Q: The target is a YfiR family protein from Alteromonas, with this sequence: MKNYIKIVLIISLSALSLSESHARSSNRENAIKAGFIYNFALYSTGEWFDPNTSDFYRICSNDSDFVKAAQITLASQRVKGKPVVATYIDHAEAGCHSLFIVERNEHQPVSLDSVEFVSTMIISESKNIAQWSGHINLFKTGGKIRFEIAPQRLNRSNIVLSSKVMRLGRVVDTPREPW

The starting design is a 65-residue minibinder: DSDDDDESYLESLLEFMEELAKELKDDDDDDEDEEEIKEIKQAAKNNLKKLKDFIEKDDDDEDDD

The two are predicted to dock like this:
């Protein structure tokens, strides 16, 4: 009886539809974000990164598409004389000098408990603009990419952003917003 | 999320990088770290070139409607 074959075909068609959910940032958008993230490090002073103790400036991210774009656009780039390497990580860990965390699910935020907050520049991208983790948050508004800066969190770290970076971002006293 | 947004996002980055470059020019004349500032300026210029080359190739980002 041919009914079984028809059911299998319908299931296969539905499966193909489900696999097309590649809602992702474009390669261009990821390259643009890599530019922001690189320049945050390039224009920072302070001791969160000591070039005498590392052969590389390590930029890590939980977003593999970002890492692919960063590996291309930041190839041969340097921070404080050290070559940049971009690396995919599946969980936040020590050993990164910049850590870009993309929150894929606003109901399952990424844990930063294992990160050395003092010595890691943490940039998040969170759709919850009122609530985010780290030192810097990228967000989209009015067709532009902007960033927020948490000065209280920076004050607890070895990171010193240039005054110009501080003026170009939106300063937030407390990332948890009073509602 | 659209290609129109990507063009505006690029403009955001270019404005950011341009303003940072102006800051270096305004401050570096009085600083004994002049060589370090020149290295930062060169790195920023190289980053911009790499970024523009990546975006202009458009090699894998072809068909957003």
């Amino acid at each position: 009886m041919k009914n079984y074959i028809k059911i299998v075909l319908i299931i296969s068609l539905s499966a193909l539809s489900l696999s097309e959910s590649h809602a992702r940032s474009s390669n261009r958008e990821n390259a643009i974000k890599a530019g922001f993230i690189y320049n945050f490090a390039l224009y920072s002073t302070g001791e969160w990164f000591d070039p005498n103790t590392s052969d590389f400036y390590r930029i890590c991210s939980n977003d593999s598409d970002f890492v692919k774009a960063a590996q291309i656009t930041l190839a041969s780039q340097r921070v404080k004389g050290k070559p940049v390497v971009a690396t995919y990580i599946d969980h936040a860990e020590a050993g990164c000098h910049s850590l870009f965390i993309v929150e894929r699910n606003e109901h399952q935020p990424v844990s930063l408990d294992s990160v050395e907050f003092v010595s890691t520049m943490i940039i998040s991208e969170s759709k919850n603009i009122a609530q985010w983790s780290g030192h810097i948050n990228l967000f989209k508004t009015g067709g532009k990419i902007r960033f927020e800066i948490a000065p209280q969190r920076l004050n607890r770290s070895n990171i010193v952003l240039s005054s110009k970076v501080m003026r170009l971002g939106r300063v937030v006293d407390t990332p948890r917003e009073p509602w | 999320d659209s290609d129109d947004d990507d063009e505006s996002y690029l403009e955001s980055l270019l404005e950011f990088m341009e303003e940072l470059a102006k800051e270096l020019k305004d401050d570096d004349d009085d600083d004994e770290d002049e060589e370090e500032i020149k290295e930062i300026k060169q790195a920023a210029k190289n980053n911009l070139k790499k970024l523009k080359d990546f975006i202009e190739k458009d090699d894998d980002d072809e068909d957003d409607d």

A: All structures and changes in binding here are computed by a model that assesses predicted interfaces, and none is measured.

Q: The first variant changes the binder from A to N at position 43 and from F to Y at position 54. How does it compare with the start?

A: It ranks about the same, so the starting design remains the current lead. Both positions are in the binder's second helix. N43 keeps alanine's contacts with target L42 and Q77 and adds hydrogen bonds to target Y38 and the backbone of R78. Y54 rests against target N27, A31, I72 and T73, as phenylalanine does, and also reaches A69. Together, the added contacts bring no predicted gain.

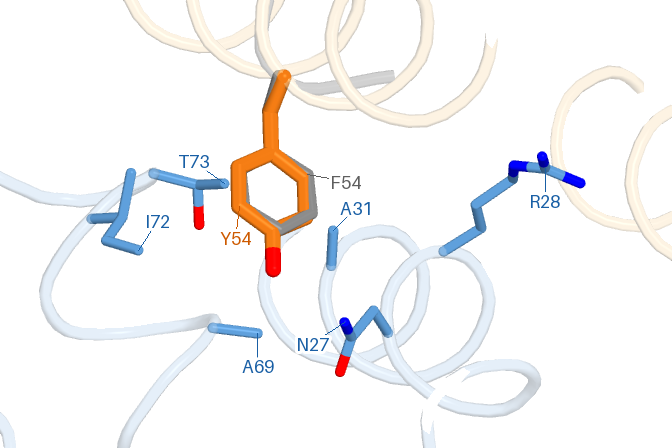
F to Y at binder position 54, with the old side chain in gray, the new one in orange, and target N27, R28, A31, A69, I72 and T73 in blue. Dashes in these pictures mark polar contacts in a single prediction; some don't hold up in repeat predictions, and the text doesn't count them.

Q: What about A to M at position 43 with K to R at position 50?

A: That pair is predicted to bind more weakly and is dropped. In the second helix, M43 retains the contacts with target L42 and Q77 and extends to R78. R50 stays against target T73, adding contact with A75 and a hydrogen bond to the backbone of I72. These contacts do not explain the loss, and neither mutation can be blamed alone.

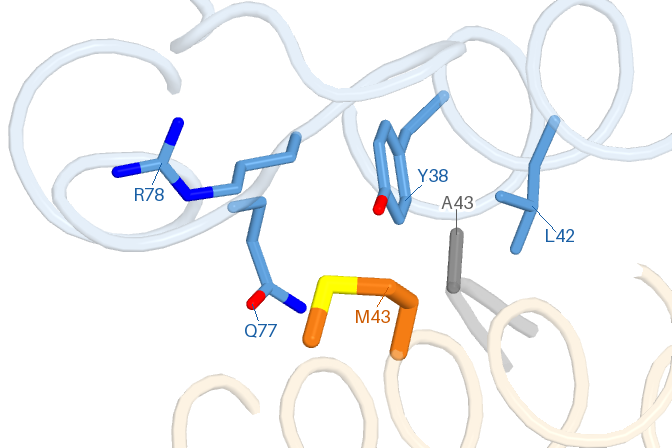
A to M at binder position 43, with target Y38, L42, Q77 and R78.

Q: And S to I at position 12 with I to V at position 40?

A: This variant ranks far lower, and the lead is unchanged. In the lead, S12 in the first helix sits against target I145 and hydrogen bonds to its backbone, while I40 in the second helix meets target L42 and Y43. The variant cannot be placed reliably on the target, so its contacts are unknown. Isoleucine lacks serine's hydroxyl and is bulkier, and valine offers less hydrophobic surface than isoleucine, so either mutation could be responsible.

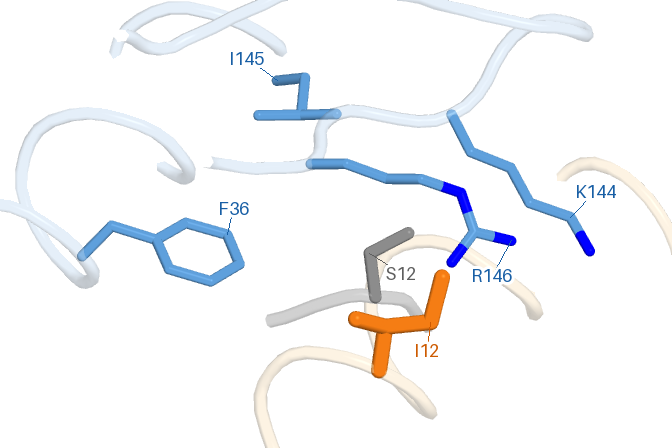
S to I at binder position 12, with target F36, K144, I145 and R146.

Q: How does N to Y at position 46 fare?

A: It ranks lower and is not kept. N46, in the second helix, only grazes target Q77, whereas tyrosine lies against it. Binder I55 also gains contact with target I32. The cause of the decline is not evident from these contacts.

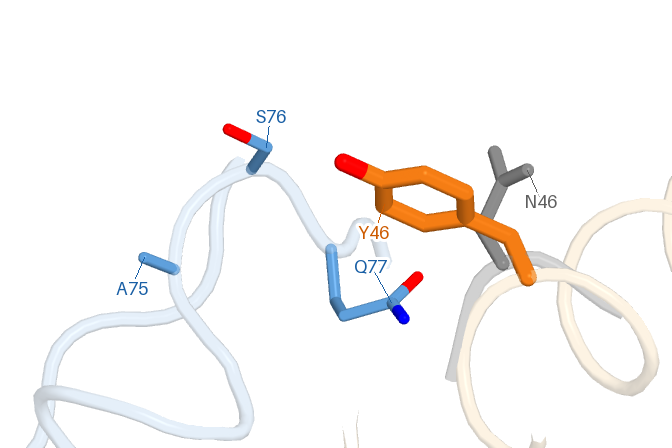
N to Y at binder position 46, with target A75, S76 and Q77.

Q: What happens with E to D at position 15 and E to Y at position 32?

A: Predicted binding is tighter, and this variant becomes the current lead. In the loop between the binder's helices, E32 has no lasting contact, but Y32 hydrogen bonds to the backbone of target Y43 and leans on T45. In the first helix, D15 gives up glutamate's faint contact with target K144. Tyrosine may anchor the loop by offering both a ring and a hydrogen-bonding group, though the two mutations are not tested separately.

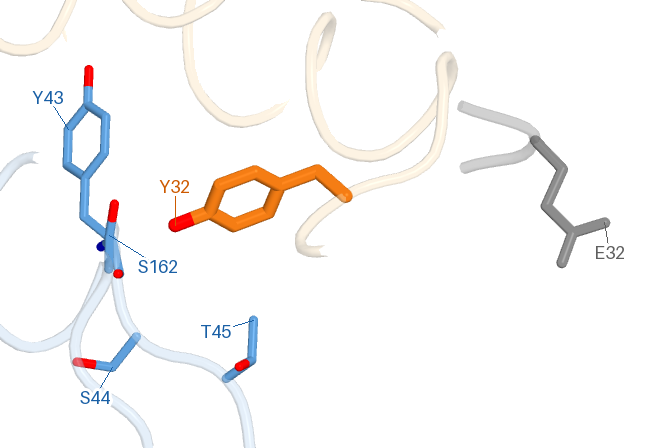
E to Y at binder position 32, with the old binder laid onto the new pose, beside target Y43, S44, T45 and S162.

Q: From that lead, what does L to Y at position 13 do?

A: It weakens predicted binding, so leucine stays. Either side chain reaches from the first helix to target I32, G35 and F36, and tyrosine adds a hydrogen bond to target N39. Meanwhile, binder N47 loses its own bond to N39, and binder L10 loses contact with target I32. Binder S8, M17 and L51 gain contacts with target G143, N39 and I32, respectively. The reshuffling suggests that a larger, more polar side chain fits this hydrophobic patch less comfortably.

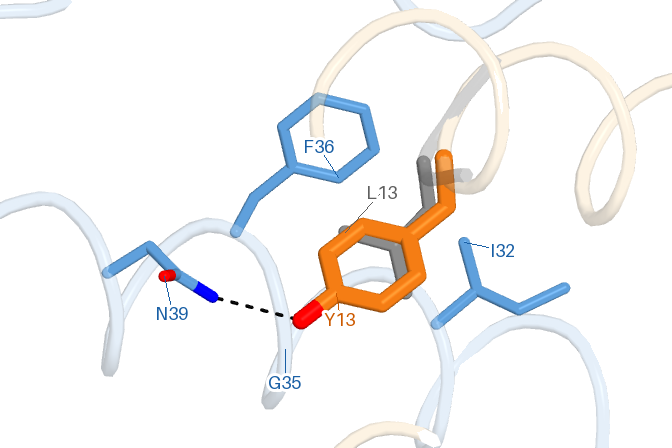
L to Y at binder position 13, with target I32, G35, F36 and N39.

Q: What about D to I at position 6, N to K at position 46 and D to E at position 58?

A: The combination ranks higher, and all three mutations pass into the current lead. In the first helix, D6 touches target R28, while I6 lies against both R28 and E29 and removes a negative charge near that glutamate. In the second helix, K46 turns a marginal contact with target Q77 into a fuller one and hydrogen bonds to the backbone of target S76. E58 trades aspartate's hydrogen bond to target N27 for contact with R28.

Elsewhere, binder D3 gains a salt bridge to target R28, and binder S8 bonds to the backbone of target G143. Binder N47 moves its hydrogen bond from target N39 to the backbone of T73, so the N39 bond appears dispensable. Less charge repulsion and lysine's longer reach are both plausible reasons for the gain, but neither is isolated.

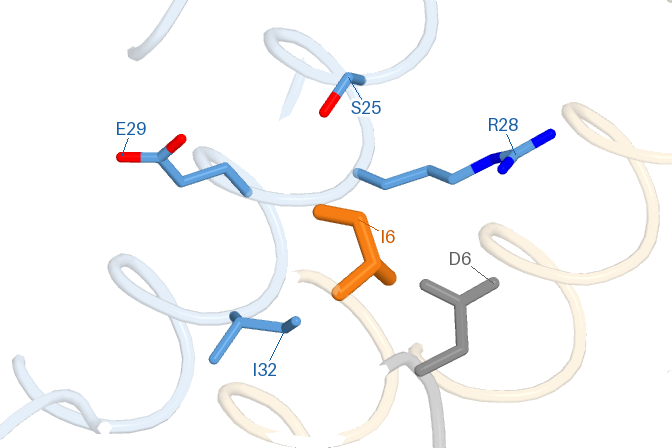
D to I at binder position 6, with target S25, R28, E29 and I32.

Q: How does D to E at position 31 compare?

A: It is predicted to bind more tightly and takes over as the current lead. D31, in the binder's loop, has no stable partner. E31 forms hydrogen bonds with target S162 and S163, including the backbone of S163, and a salt bridge with target K164. The charge is the same, so the extra methylene probably lets the carboxylate reach this polar patch. The gain comes even though binder N47 loses its bond to target T73 and binder L51 loses contact with target I32.

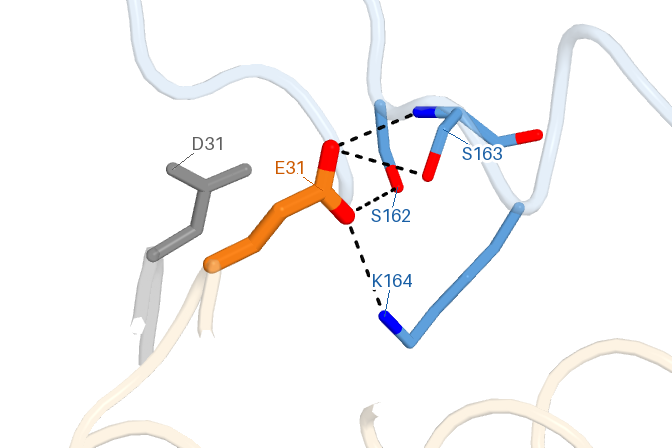
D to E at binder position 31, with target S162, S163 and K164.

Q: What comes of Y to L at position 9, E to G at position 23 and D to Q at position 65?

A: The ranking is essentially unchanged, and the lead stays. In the first helix, L9 keeps tyrosine's contacts with target E29, K140, K144 and I145 but misses I32 and G143. G23 loses the salt bridge to target R167 and only brushes K164. Position 65, at the binder's tail, has no persistent contact either way. Binder E11 and S12 gain contacts with target K144, while binder S8 loses its bond to target G143. Gains may offset losses, or the lost contacts may matter little.

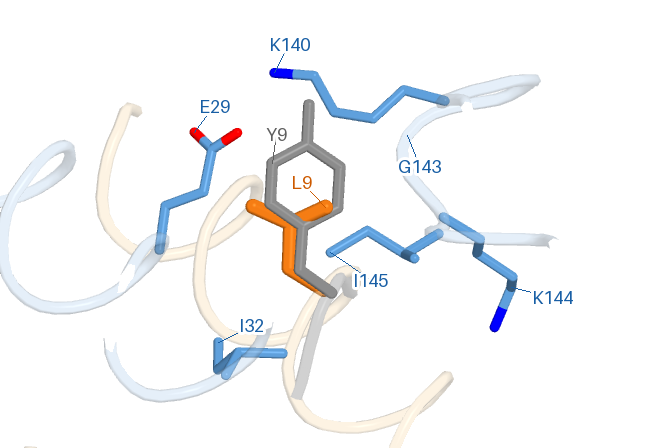
Y to L at binder position 9, with target E29, I32, K140, G143, K144 and I145.

Q: And D to N at position 3 together with Y to L at position 9?

A: This ranks level with the lead and is not carried forward. Near the binder's N terminus, D3 has no steady partner in the current lead, and N3 merely skims target R28. L9 again gives up target I32 and G143, as binder S12 gains contact with target K144 and binder S8 loses its hydrogen bond.

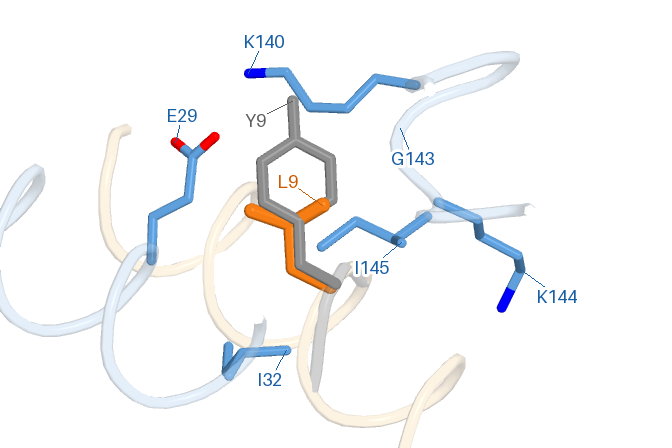
Y to L at binder position 9, among target E29, I32, K140, G143, K144 and I145.

Q: What does E to K at position 19 do?

A: Predicted binding hardly moves, so E19 remains. Both side chains reach from the first helix to target L168. That contact probably uses their hydrocarbon stems, which would explain why reversing the charge matters so little.

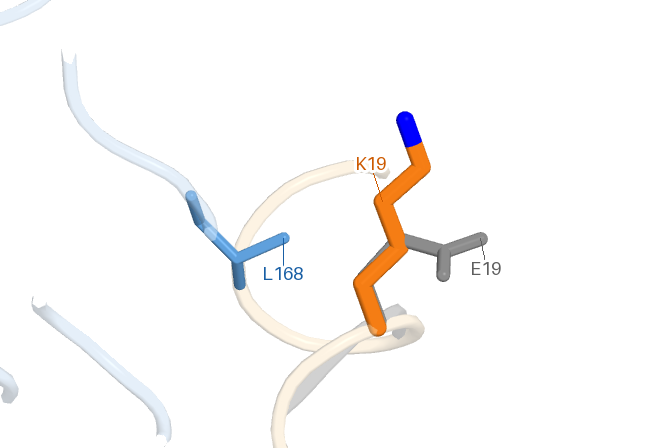
E to K at binder position 19, with target L168.

Q: How does Y to L at position 9 fare alone?

A: It ranks about the same, and the lead keeps tyrosine. Contacts with target I32 and G143 go, as does binder S8's hydrogen bond, while target K144 gains a salt bridge from binder E11 and contact with binder S12. Leucine seems to cover enough of this surface that the aromatic ring is not required.

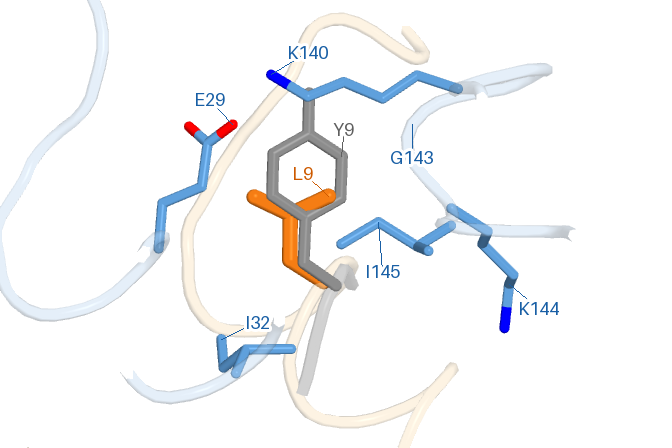
Y to L at binder position 9, beside target E29, I32, K140, G143, K144 and I145.

Q: What about E to D at position 31, K to N at position 46 and K to I at position 50?

A: Weaker binding is predicted, and the variant is set aside. D31 loses the whole network with target S162, S163 and K164, leaving only a faint contact with T45, and binder L24 also loses target K164. N46 exchanges lysine's bond to the backbone of target S76 for one to Q77. I50 touches target T73, as lysine does. Position 31 likely contributes, since the opposite mutation helps on its own, but the other two may share the cost.

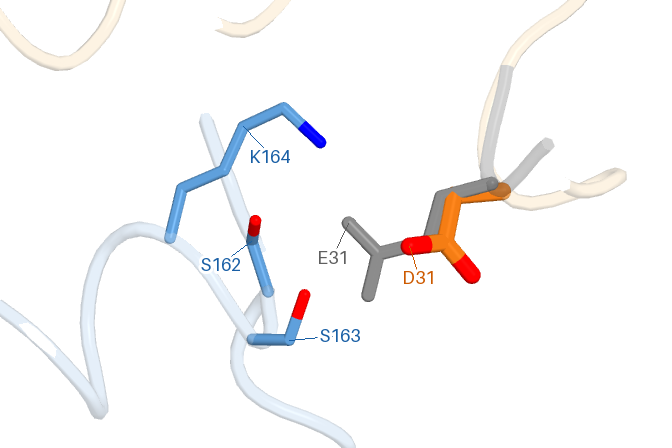
E to D at binder position 31, with target S162, S163 and K164.

Q: And D to Q at position 65 by itself?

A: There is no clear change in rank, so the lead holds. The binder's terminal aspartate has no lasting contact, and glutamine only grazes target R24. Binder E11 gains a salt bridge to target K144 and binder Y32 settles against target Y43, without a predicted benefit.

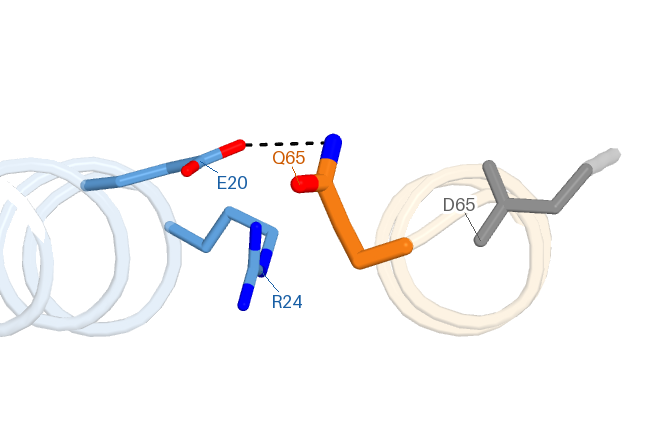
D to Q at binder position 65, with the old binder laid onto the new pose, near target E20 and R24.

Q: How do S to E at position 2 and D to T at position 59 compare with the lead?

A: The variant ranks alongside it, and neither mutation is kept. Binder position 2 makes no steady contact with either side chain. In the second helix, T59 replaces aspartate's salt bridge to target R28 with a hydrogen bond, suggesting that a neutral polar partner can serve there.

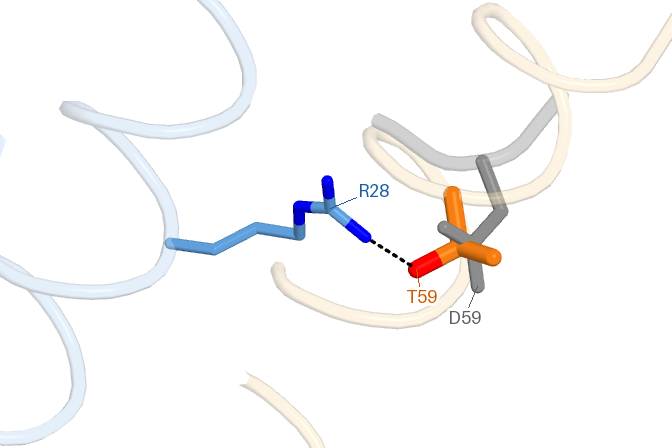
D to T at binder position 59, with target R28.

Q: Which design is best overall?

A: It is the lead carrying D to I at position 6, E to D at position 15, D to E at position 31, E to Y at position 32, N to K at position 46 and D to E at position 58. It ranks far higher than the start, and its interface is predicted with confidence.

Its sequence is: DSDDDIESYLESLLDFMEELAKELKDDDDDEYDEEEIKEIKQAAKKNLKKLKDFIEKEDDDEDDD

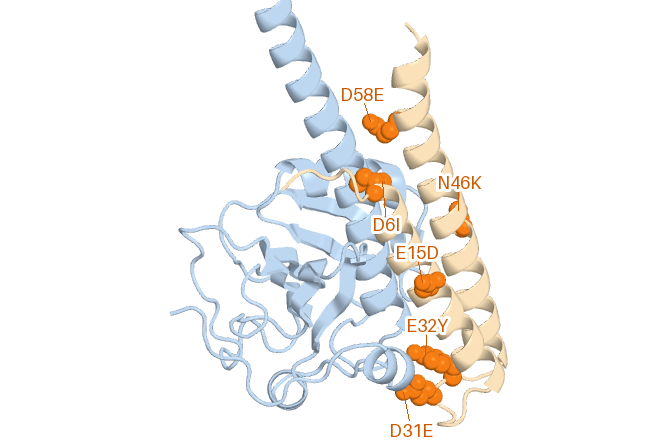
The whole final complex, with the target in pale blue, the binder in pale orange and the side chains that differ from the start as orange spheres.

Q: What does this target want from a binder?

A: The predictions favor a largely hydrophobic face on two helices, bordered by polar contacts. On the binder's first helix, L10, L13, F16 and L20 cover a surface that includes target I32, F36, F40, Y43 and L168. On the second, I40 meets target L42 and Y43, and F54 meets target A31 and I72. Several of these positions are never mutated, so their importance is inferred from the modelled structure.

The clearest single gain is glutamate at binder position 31, long enough to reach target S162, S163 and K164. Tyrosine at 32, isoleucine at 6 and lysine at 46 are favored too, though only as parts of combinations. Binder position 9 accepts tyrosine or leucine, position 19 accepts either charge, and the mutations at the chain ends make little difference.

The predictions disfavor tyrosine at binder positions 13 and 46, and aspartate at 31. They also argue for keeping a small hydrogen-bonding serine at 12 and isoleucine at 40, since changing both gives the largest drop. Methionine at 43 and arginine or isoleucine at 50 appear only in lower-ranking combinations, so they call for caution, even where they add contacts.